Target, a helix-turn-helix domain-containing protein: MTLNDQLRHLPKFLTVREVADFTFCHDRTVRRWIRSGTLSALETPEGLRIPRRELRRFLGLQEAS

Starting antibody Fv: VH: EVQLVQSGAEVKKPGASVKVSCKASGYTFTEGKMHWVRQAPGQGLEWIGGISISIGRTVYRRKFQGRVTMTADTSTSTVYMELSSLRSEDTAVYYCARDGRYTDFEVWGQGTLVTVSS VL: DVQVTQSPSSLSASVGDRVTITCRSSQSHLLYDGDNQLSWYLHKPGKAPQLLIYEVSDRASGVPDRFSGSGSGTDFTLTISSLQPEDFATYYCMQDYIMSYTFGQGTKVEIK

In silico complex, binder last:
Amino acid sequence: MTLNDQLRHLPKFLTVREVADFTFCHDRTVRRWIRSGTLSALETPEGLRIPRRELRRFLGLQEAS
Amino acid sequence: EVQLVQSGAEVKKPGASVKVSCKASGYTFTEGKMHWVRQAPGQGLEWIGGISISIGRTVYRRKFQGRVTMTADTSTSTVYMELSSLRSEDTAVYYCARDGRYTDFEVWGQGTLVTVSS
Amino acid sequence: DVQVTQSPSSLSASVGDRVTITCRSSQSHLLYDGDNQLSWYLHKPGKAPQLLIYEVSDRASGVPDRFSGSGSGTDFTLTISSLQPEDFATYYCMQDYIMSYTFGQGTKVEIK
């Protein structure tokens, strides 16, 4: 299963925790990526949300056509 | 108290497989990641891979891709590492290590010696 | 794969000495300049490794303040300000990147 295939099984919008679990890093690391602007996130009343498309871009993966 | 308890030593022949268990206690098992690290005699520590328990995602170091499988059983709070097609170079002490929310490998299992000899 | 090289491979020291160990990554390709995920471990024969420093410079719980970490980019340093008898061990750095973790080859600190 490719990394792109694995991404398809994730929600369209991910929490910081879900991104950290997928990228095998810590919540603090994901928050630093967001703070630095390297990873874009949406602020919602329930916390930060990262669009799956943004995570794909961040990992250097191309969307399937 | 957070604890990781591993299964006992194994002796295997080349070409066989080994499955090492790591039972966790003292924390919410589905939080964080479980890693496997080995040390061959006279060598340094080598990361093998890990599993994010909550989503079941596994990541393996490239040299082990295709020979290693990591699984988790949430009902017993146990992670397993299976290494197949064993060679003499796989003789090592194998450790599980918990990767918490904010720190790196803070809690380690006691280690499992796997000996591969003909 | 990323290679991580420690220096020196071994050293001899006396109790009370200041000890410095360096760790260098073969790659400087990080996602951004400030995201250097490096930790340090102590390992004695017959025991599990012990976390000393995470996030380059943060001491783990219960680790004495004689242990300090520093560095950025591809170059990192562990310093033991005054070596104690219990500090004779092998030390490893670990660099983490997205979906990848790499240990240095280790530095053995022996009693002179």

The site centred on a target loop carrying F24, C25 and H26. Helices on either side supplied the acidic D21, the basic R17, R28 and R32, and nonpolar surface at L3, F22, W33 and F58.

Binder residues are marked VH or VL, and unmarked residues belong to the target. Numbering is sequential along each chain. All structures and outcomes here are model predictions, not experimental results. Each mutant was compared with the baseline, the best design up to that point.

## Mutant 1: VH K33P, VH I55M

VH K33, in CDR-H1, formed a salt bridge with D21 and contacted F24 and C25, while VH I55, in CDR-H2, rested against D21 and F22. Predicted binding deteriorated after these mutations, so the starting design remained the baseline. No reliable pose emerged. Proline cannot form the salt bridge, a plausible cost, but the methionine may also have contributed.

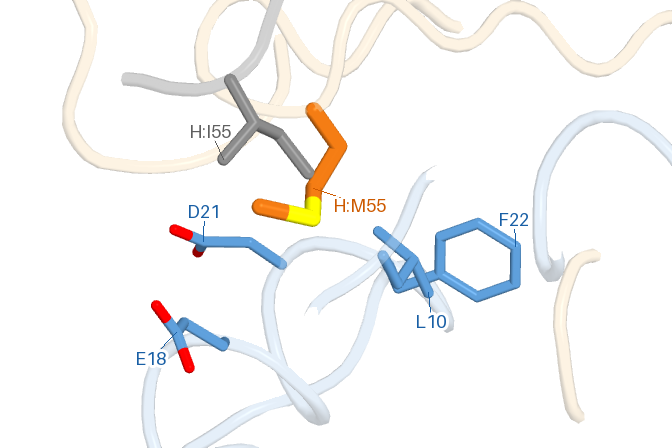
VH I55M beside L10, E18, D21 and F22, with the old side chain gray, the new one orange and target residues blue. Only one of the repeated predictions is pictured each time, with dashes for its possible hydrogen bonds; the description keeps to bonds found in a majority of the models.

## Mutant 2: VH R57F, VL D96S

VH R57, in CDR-H2, hydrogen-bonded to Q6 and the F22 backbone; VL D96, in CDR-L3, only grazed H26. The pair was predicted to make a tighter binder and became the baseline. VH F57 lay against L3, Q6, F22 and F24, while VL S96 had no lasting contact. An aromatic ring probably suited this largely nonpolar patch better than a charge, although neither mutation was tested alone.

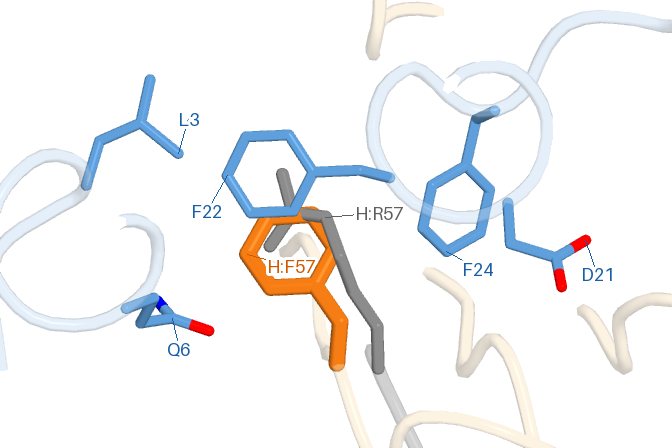
VH R57F among L3, Q6, D21, F22 and F24.

## Mutant 3: VH R101Q, VH Y102D

In CDR-H3, VH R101 sat against the likewise positive R17, and VH Y102 brushed H26. Following these mutations, the modelled antibody bound more strongly, and both were carried forward. VH Q101 hydrogen-bonded to R17 and D27, and the VH D102 backbone to H26. Relief of charge repulsion may have outweighed the loss of a salt bridge between VL E55 and R28.

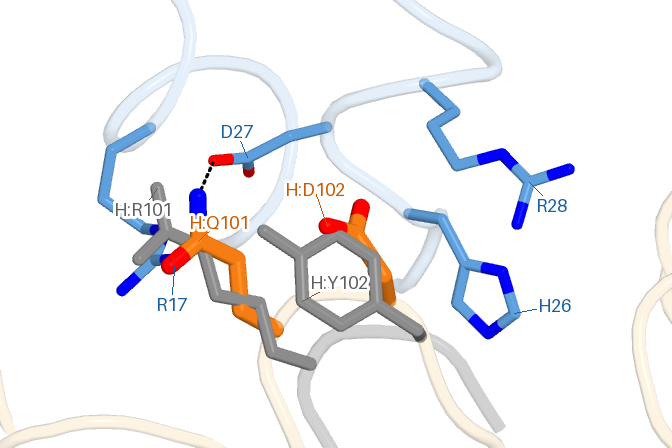
VH R101Q and VH Y102D near R17, H26, D27 and R28.

## Mutant 4: VH D102Q, VL L31I

Both original residues made hydrogen bonds through their backbones, VH D102 to H26 and VL L31, in CDR-L1, to W33. Computed binding deteriorated, and the baseline stood. Both bonds disappeared, as did the contacts of VH Q101 with D27. Since backbone bonds were lost, the new side chains may have acted by shifting their loops.

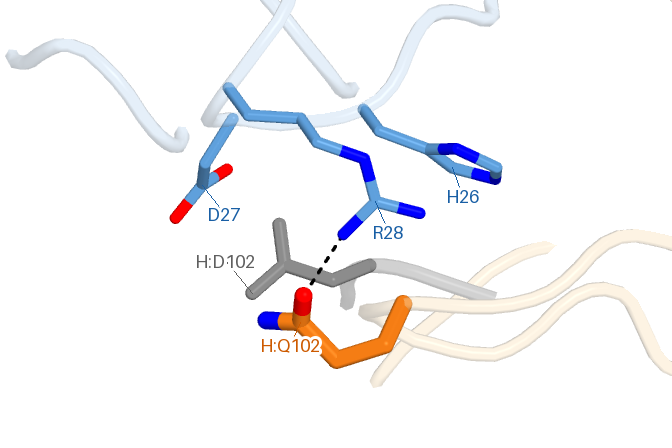
VH D102Q beside H26, D27 and R28.

## Mutant 5: VH K33Y, VL D33A

VH K33 held D21, F24 and the C25 backbone, whereas VL D33, in CDR-L1, merely skirted T29, R32 and W33. These mutations were predicted to give a far looser binder and were dropped. The pose was too uncertain to interpret, but losing the lysine's charge opposite D21 is a reasonable suspect.

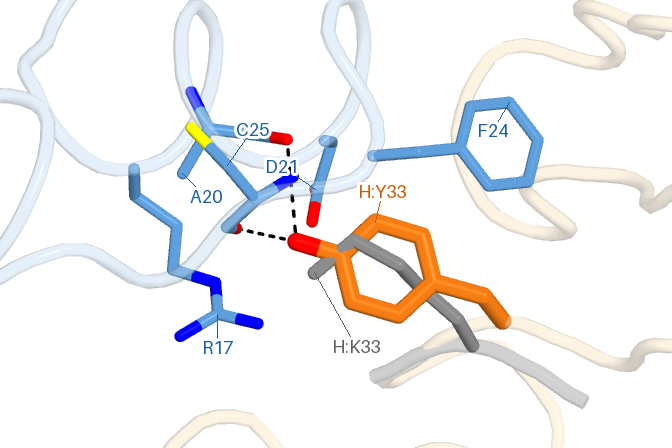
VH K33Y near R17, A20, D21, F24 and C25.

## Mutant 6: VH I55A, VH F57S

VH I55 covered L10, D21 and F22, and VH F57 covered L3, Q6, F22 and F24. Following the mutations, the antibody was expected to bind much more weakly, and neither was kept. VH A55 no longer reached L10, and VH S57 touched only F22. Shrinking both side chains probably left much of the nonpolar patch uncovered.

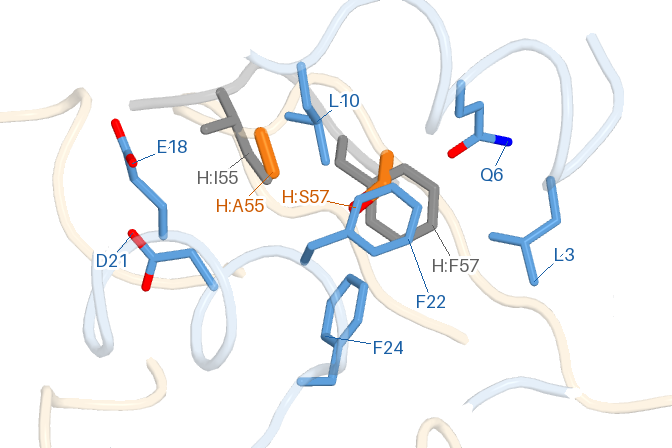
VH F57S and VH I55A facing L3, Q6, L10, D21, F22 and F24.

## Mutant 7: VL Y32F, VL E55N

VL Y32, in CDR-L1, leaned on W33, T38 and F58. VL E55, in CDR-L2, contacted H26 and R28 and formed a salt bridge with R32. Predicted binding deteriorated, leaving the baseline unchanged. VL F32 retained only W33, and VL N55 scarcely reached R28. Either the reduced packing or the missing charge beside two arginines could account for this.

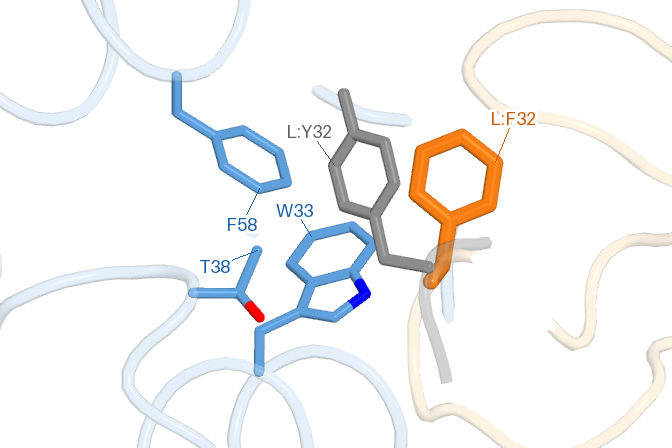
VL Y32F beside W33, T38 and F58.

## Mutant 8: VH V59F, VH T103Q

VH V59, in CDR-H2, touched F24, and the backbone of VH T103, in CDR-H3, hydrogen-bonded to H26. The prediction was a far looser binder, and the pair was discarded. Two larger side chains may have crowded the target's central loop, but there was no dependable pose to confirm it.

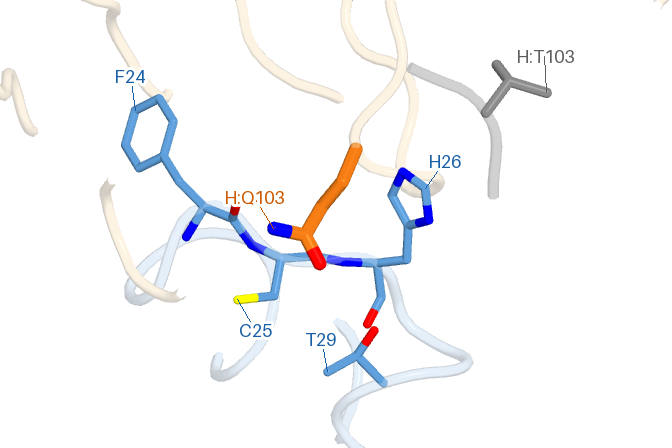
VH T103Q laid onto the baseline's pose, near F24, C25, H26 and T29.

## Mutant 9: VH D102N, VL L31G

The backbones of VH D102 and VL L31 bonded to H26 and W33, respectively. Following these mutations, the modelled antibody bound about as strongly as before, and the baseline stayed. VH N102 kept its H26 bond and added bonds to the D27 and R28 backbones, while VL G31 lost W33 and VH Q101 lost D27. Gains and losses perhaps cancelled.

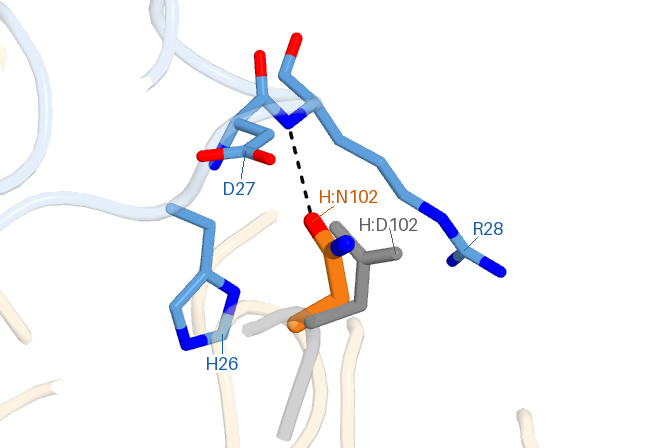
VH D102N beside H26, D27 and R28.

## Mutant 10: VH K33V, VL M99Y

VH K33 paired with D21; VL M99, in CDR-L3, touched L3 and F22 and shared a backbone hydrogen bond with T23. Computed binding deteriorated, so both mutations were dropped. VH V33 touched only F24. VL Y99 still packed against the target but traded the T23 bond for one to the F22 backbone. VH S52 and VH I55 also lost packing against D21, suggesting a wider loosening around that acid.

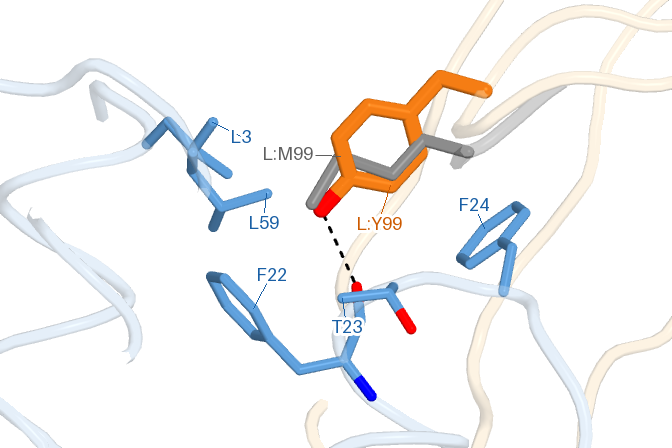
VL M99Y among L3, F22, T23, F24 and L59.

## Mutant 11: VH I51F, VH D104Y

VH I51, in CDR-H2, grazed F24, and VH D104, in CDR-H3, hydrogen-bonded to H26. The mutations were predicted to make a looser binder and were not retained. VH F51 gained nothing, VH Y104 made no stable contact, and VH K33 lost its bond to C25. A small polar residue may fit beside H26 better than a ring does.

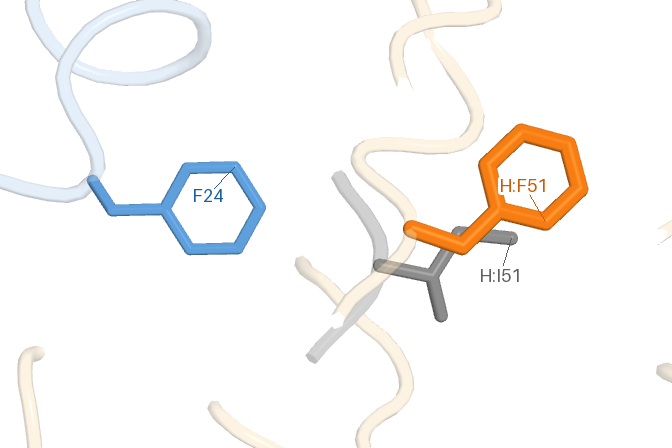
VH I51F near F24.

## Mutant 12: VH D104G, VL E55G

Both acids hydrogen-bonded to H26, and VL E55 also engaged R28 and R32. Following the mutations, the antibody was expected to bind far more weakly, and the baseline held. The glycines kept only a faint contact, from VL G55 to R28. Removing two negative charges from this basic region was probably costly, and glycine may also have made the loops more flexible.

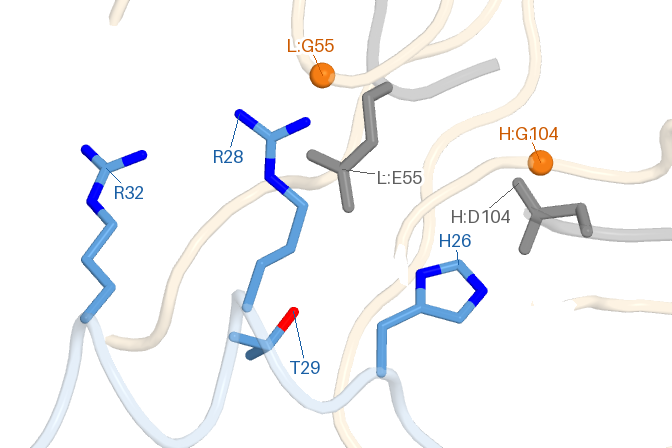
VL E55G and VH D104G near H26, R28, T29 and R32.

## Mutant 13: VH H35N, VL Y101F

VH H35, in CDR-H1, and VL Y101, in CDR-L3, both lay against F24, with the tyrosine also hydrogen-bonded to its backbone. Predicted binding improved, and this mutant became the baseline. VH N35 hardly touched F24, while VL F101 kept the packing without the bond. These local losses do not explain the gain, though a new salt bridge from VH D102 to R28 hints at a favorable shift in pose.

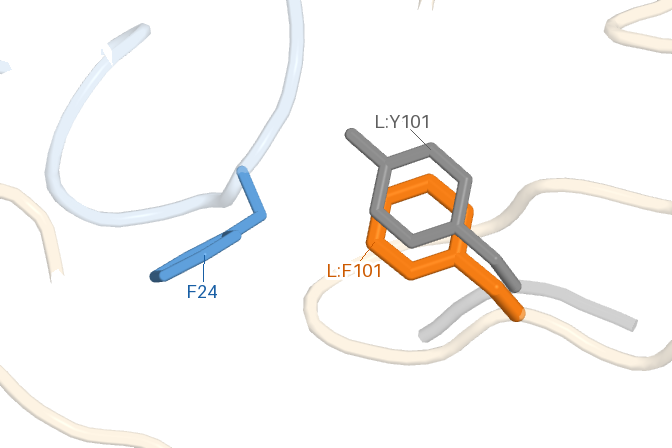
VL Y101F beside F24.

## Mutant 14: VH D99Y, VL L31H

VH D99, in CDR-H3, rested on H26, while VL L31 now had no consistent contact. The pair was predicted to make the binder neither tighter nor looser, and was not adopted. VH Y99 touched C25 and hydrogen-bonded to H26; VL H31 stayed unengaged. Loss of the bond between VH T103 and H26 may have offset the additions.

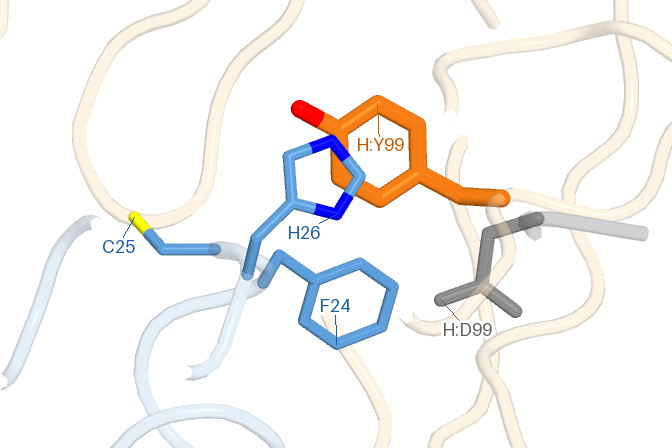
VH D99Y near F24, C25 and H26.

## Mutant 15: VH N35D, VH I55F

VH N35 brushed F24, and VH I55 lay against L10, D21 and F22. Following these mutations, the modelled antibody bound more weakly, and the baseline remained. VH D35 stayed marginal, while VH F55 exchanged F22 for E18. Bonds from VH K33 to C25 and VH S52 to D21 vanished, so the larger ring or the new charge may have disturbed its neighbors.

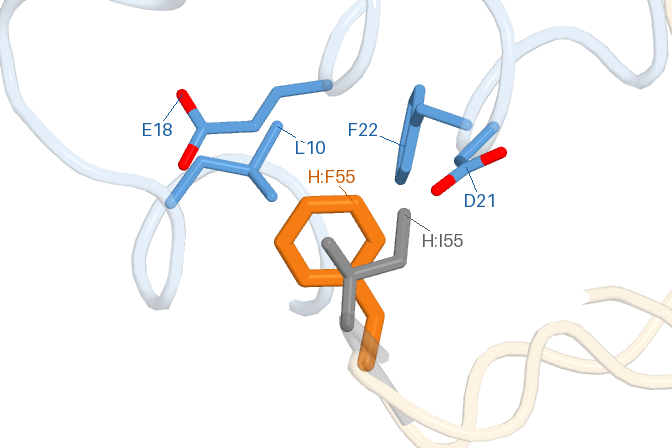
VH I55F beside L10, E18, D21 and F22.

## Mutant 16: VH F57Y, VH D104W

VH F57 spanned L3, Q6, F22 and F24, and VH D104 bonded to H26. Computed binding deteriorated sharply, and the pair was set aside. VH Y57 lost L3 and F24; VH W104 touched F24, C25 and H26 but made no hydrogen bond. The hydroxyl may have suited the nonpolar patch poorly, or the bulky tryptophan may have shifted the interface.

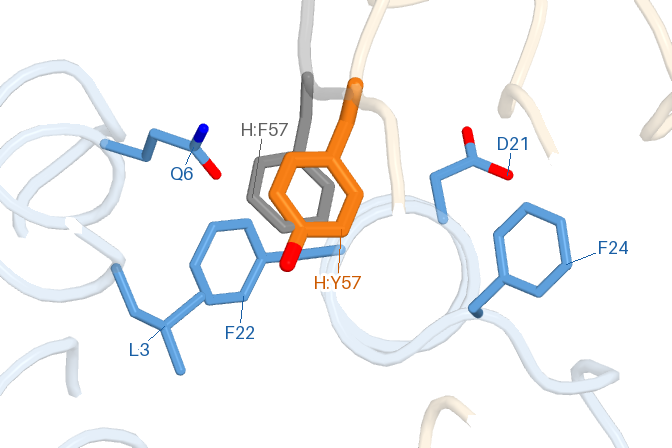
VH F57Y among L3, Q6, D21, F22 and F24.

## Mutant 17: VH F57R, VL I98D

VH F57 occupied the patch around F22, and VL I98, in CDR-L3, lay against W33 and F58. The mutations were predicted to make a much looser binder, and neither was kept. VH R57 recovered its original hydrogen bonds but missed L3 and F24, VL D98 held no contact, and VL M99 lost its T23 bond. Placing charges against two nonpolar surfaces was the likely cost.

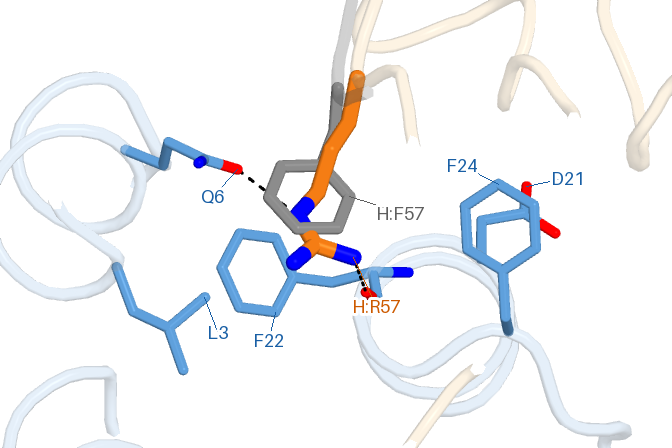
VH F57R among L3, Q6, D21, F22 and F24.

## Mutant 18: VH K33Y, VH D102L

VH K33 and VH D102 formed salt bridges with D21 and R28, respectively. Following the mutations, the antibody was expected to bind far more weakly, and the baseline stood. VH Y33 engaged only F24, and VH L102 touched R28 with no charge to offer. VL E55 also lost its bridge to R32, so weaker charge pairing across the site was a plausible cause.

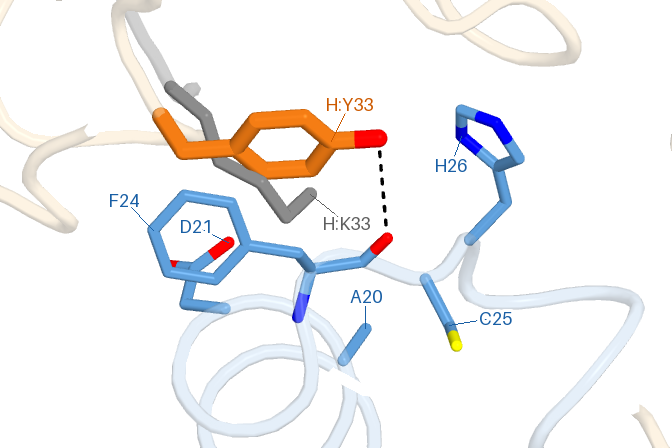
VH K33Y near A20, D21, F24, C25 and H26.

## The best design and what the target wants

Mutant 13 was the best overall, with predicted binding far better than the start and a confidently modelled interface. It carried VH H35N, VH R57F, VH R101Q, VH Y102D, VL D96S and VL Y101F.

Its sequence: VH: EVQLVQSGAEVKKPGASVKVSCKASGYTFTEGKMNWVRQAPGQGLEWIGGISISIGFTVYRRKFQGRVTMTADTSTSTVYMELSSLRSEDTAVYYCARDGQDTDFEVWGQGTLVTVSS VL: DVQVTQSPSSLSASVGDRVTITCRSSQSHLLYDGDNQLSWYLHKPGKAPQLLIYEVSDRASGVPDRFSGSGSGTDFTLTISSLQPEDFATYYCMQSYIMSFTFGQGTKVEIK

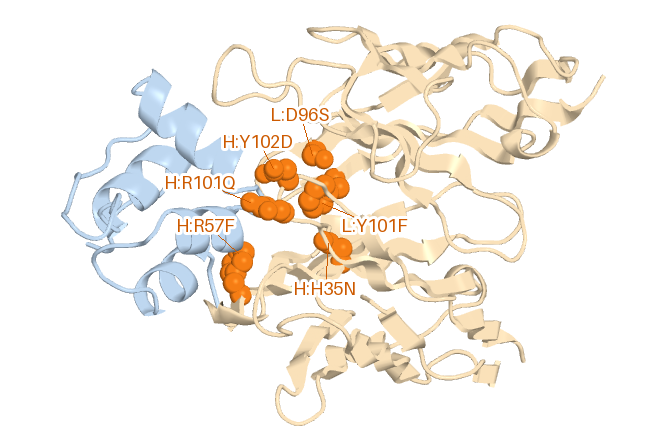
The final complex, with the target pale blue, the binder pale orange and side chains that differ from the start as orange spheres.

Because mutations came in pairs, preferences at single positions remain inferences. The predictions favored nonpolar cover for the surface around L3, L10, F22 and F24, supplied by VH I55, VH F57, VH V59, VL M99 and VL F101. VL I98 and VL Y32 extended that cover to W33.

Elsewhere they favored matched charges and hydrogen bonds. D21 was met by the positive VH K33, supported by VH S52 and VH S54. R28 and R32 were met by the acids VH D102, VL D35 and VL E55, although asparagine appeared tolerable at VH 102 in an earlier baseline. H26 was held by VH D104 and the CDR-H3 backbone, and neutral glutamine was preferred to arginine at VH 101, near R17.

The predictions argued against replacing VH K33, removing the acids at VH 104 and VL 55, putting small or charged residues on the nonpolar patches, and adding bulk at VH 55, VH 59 or VH 104.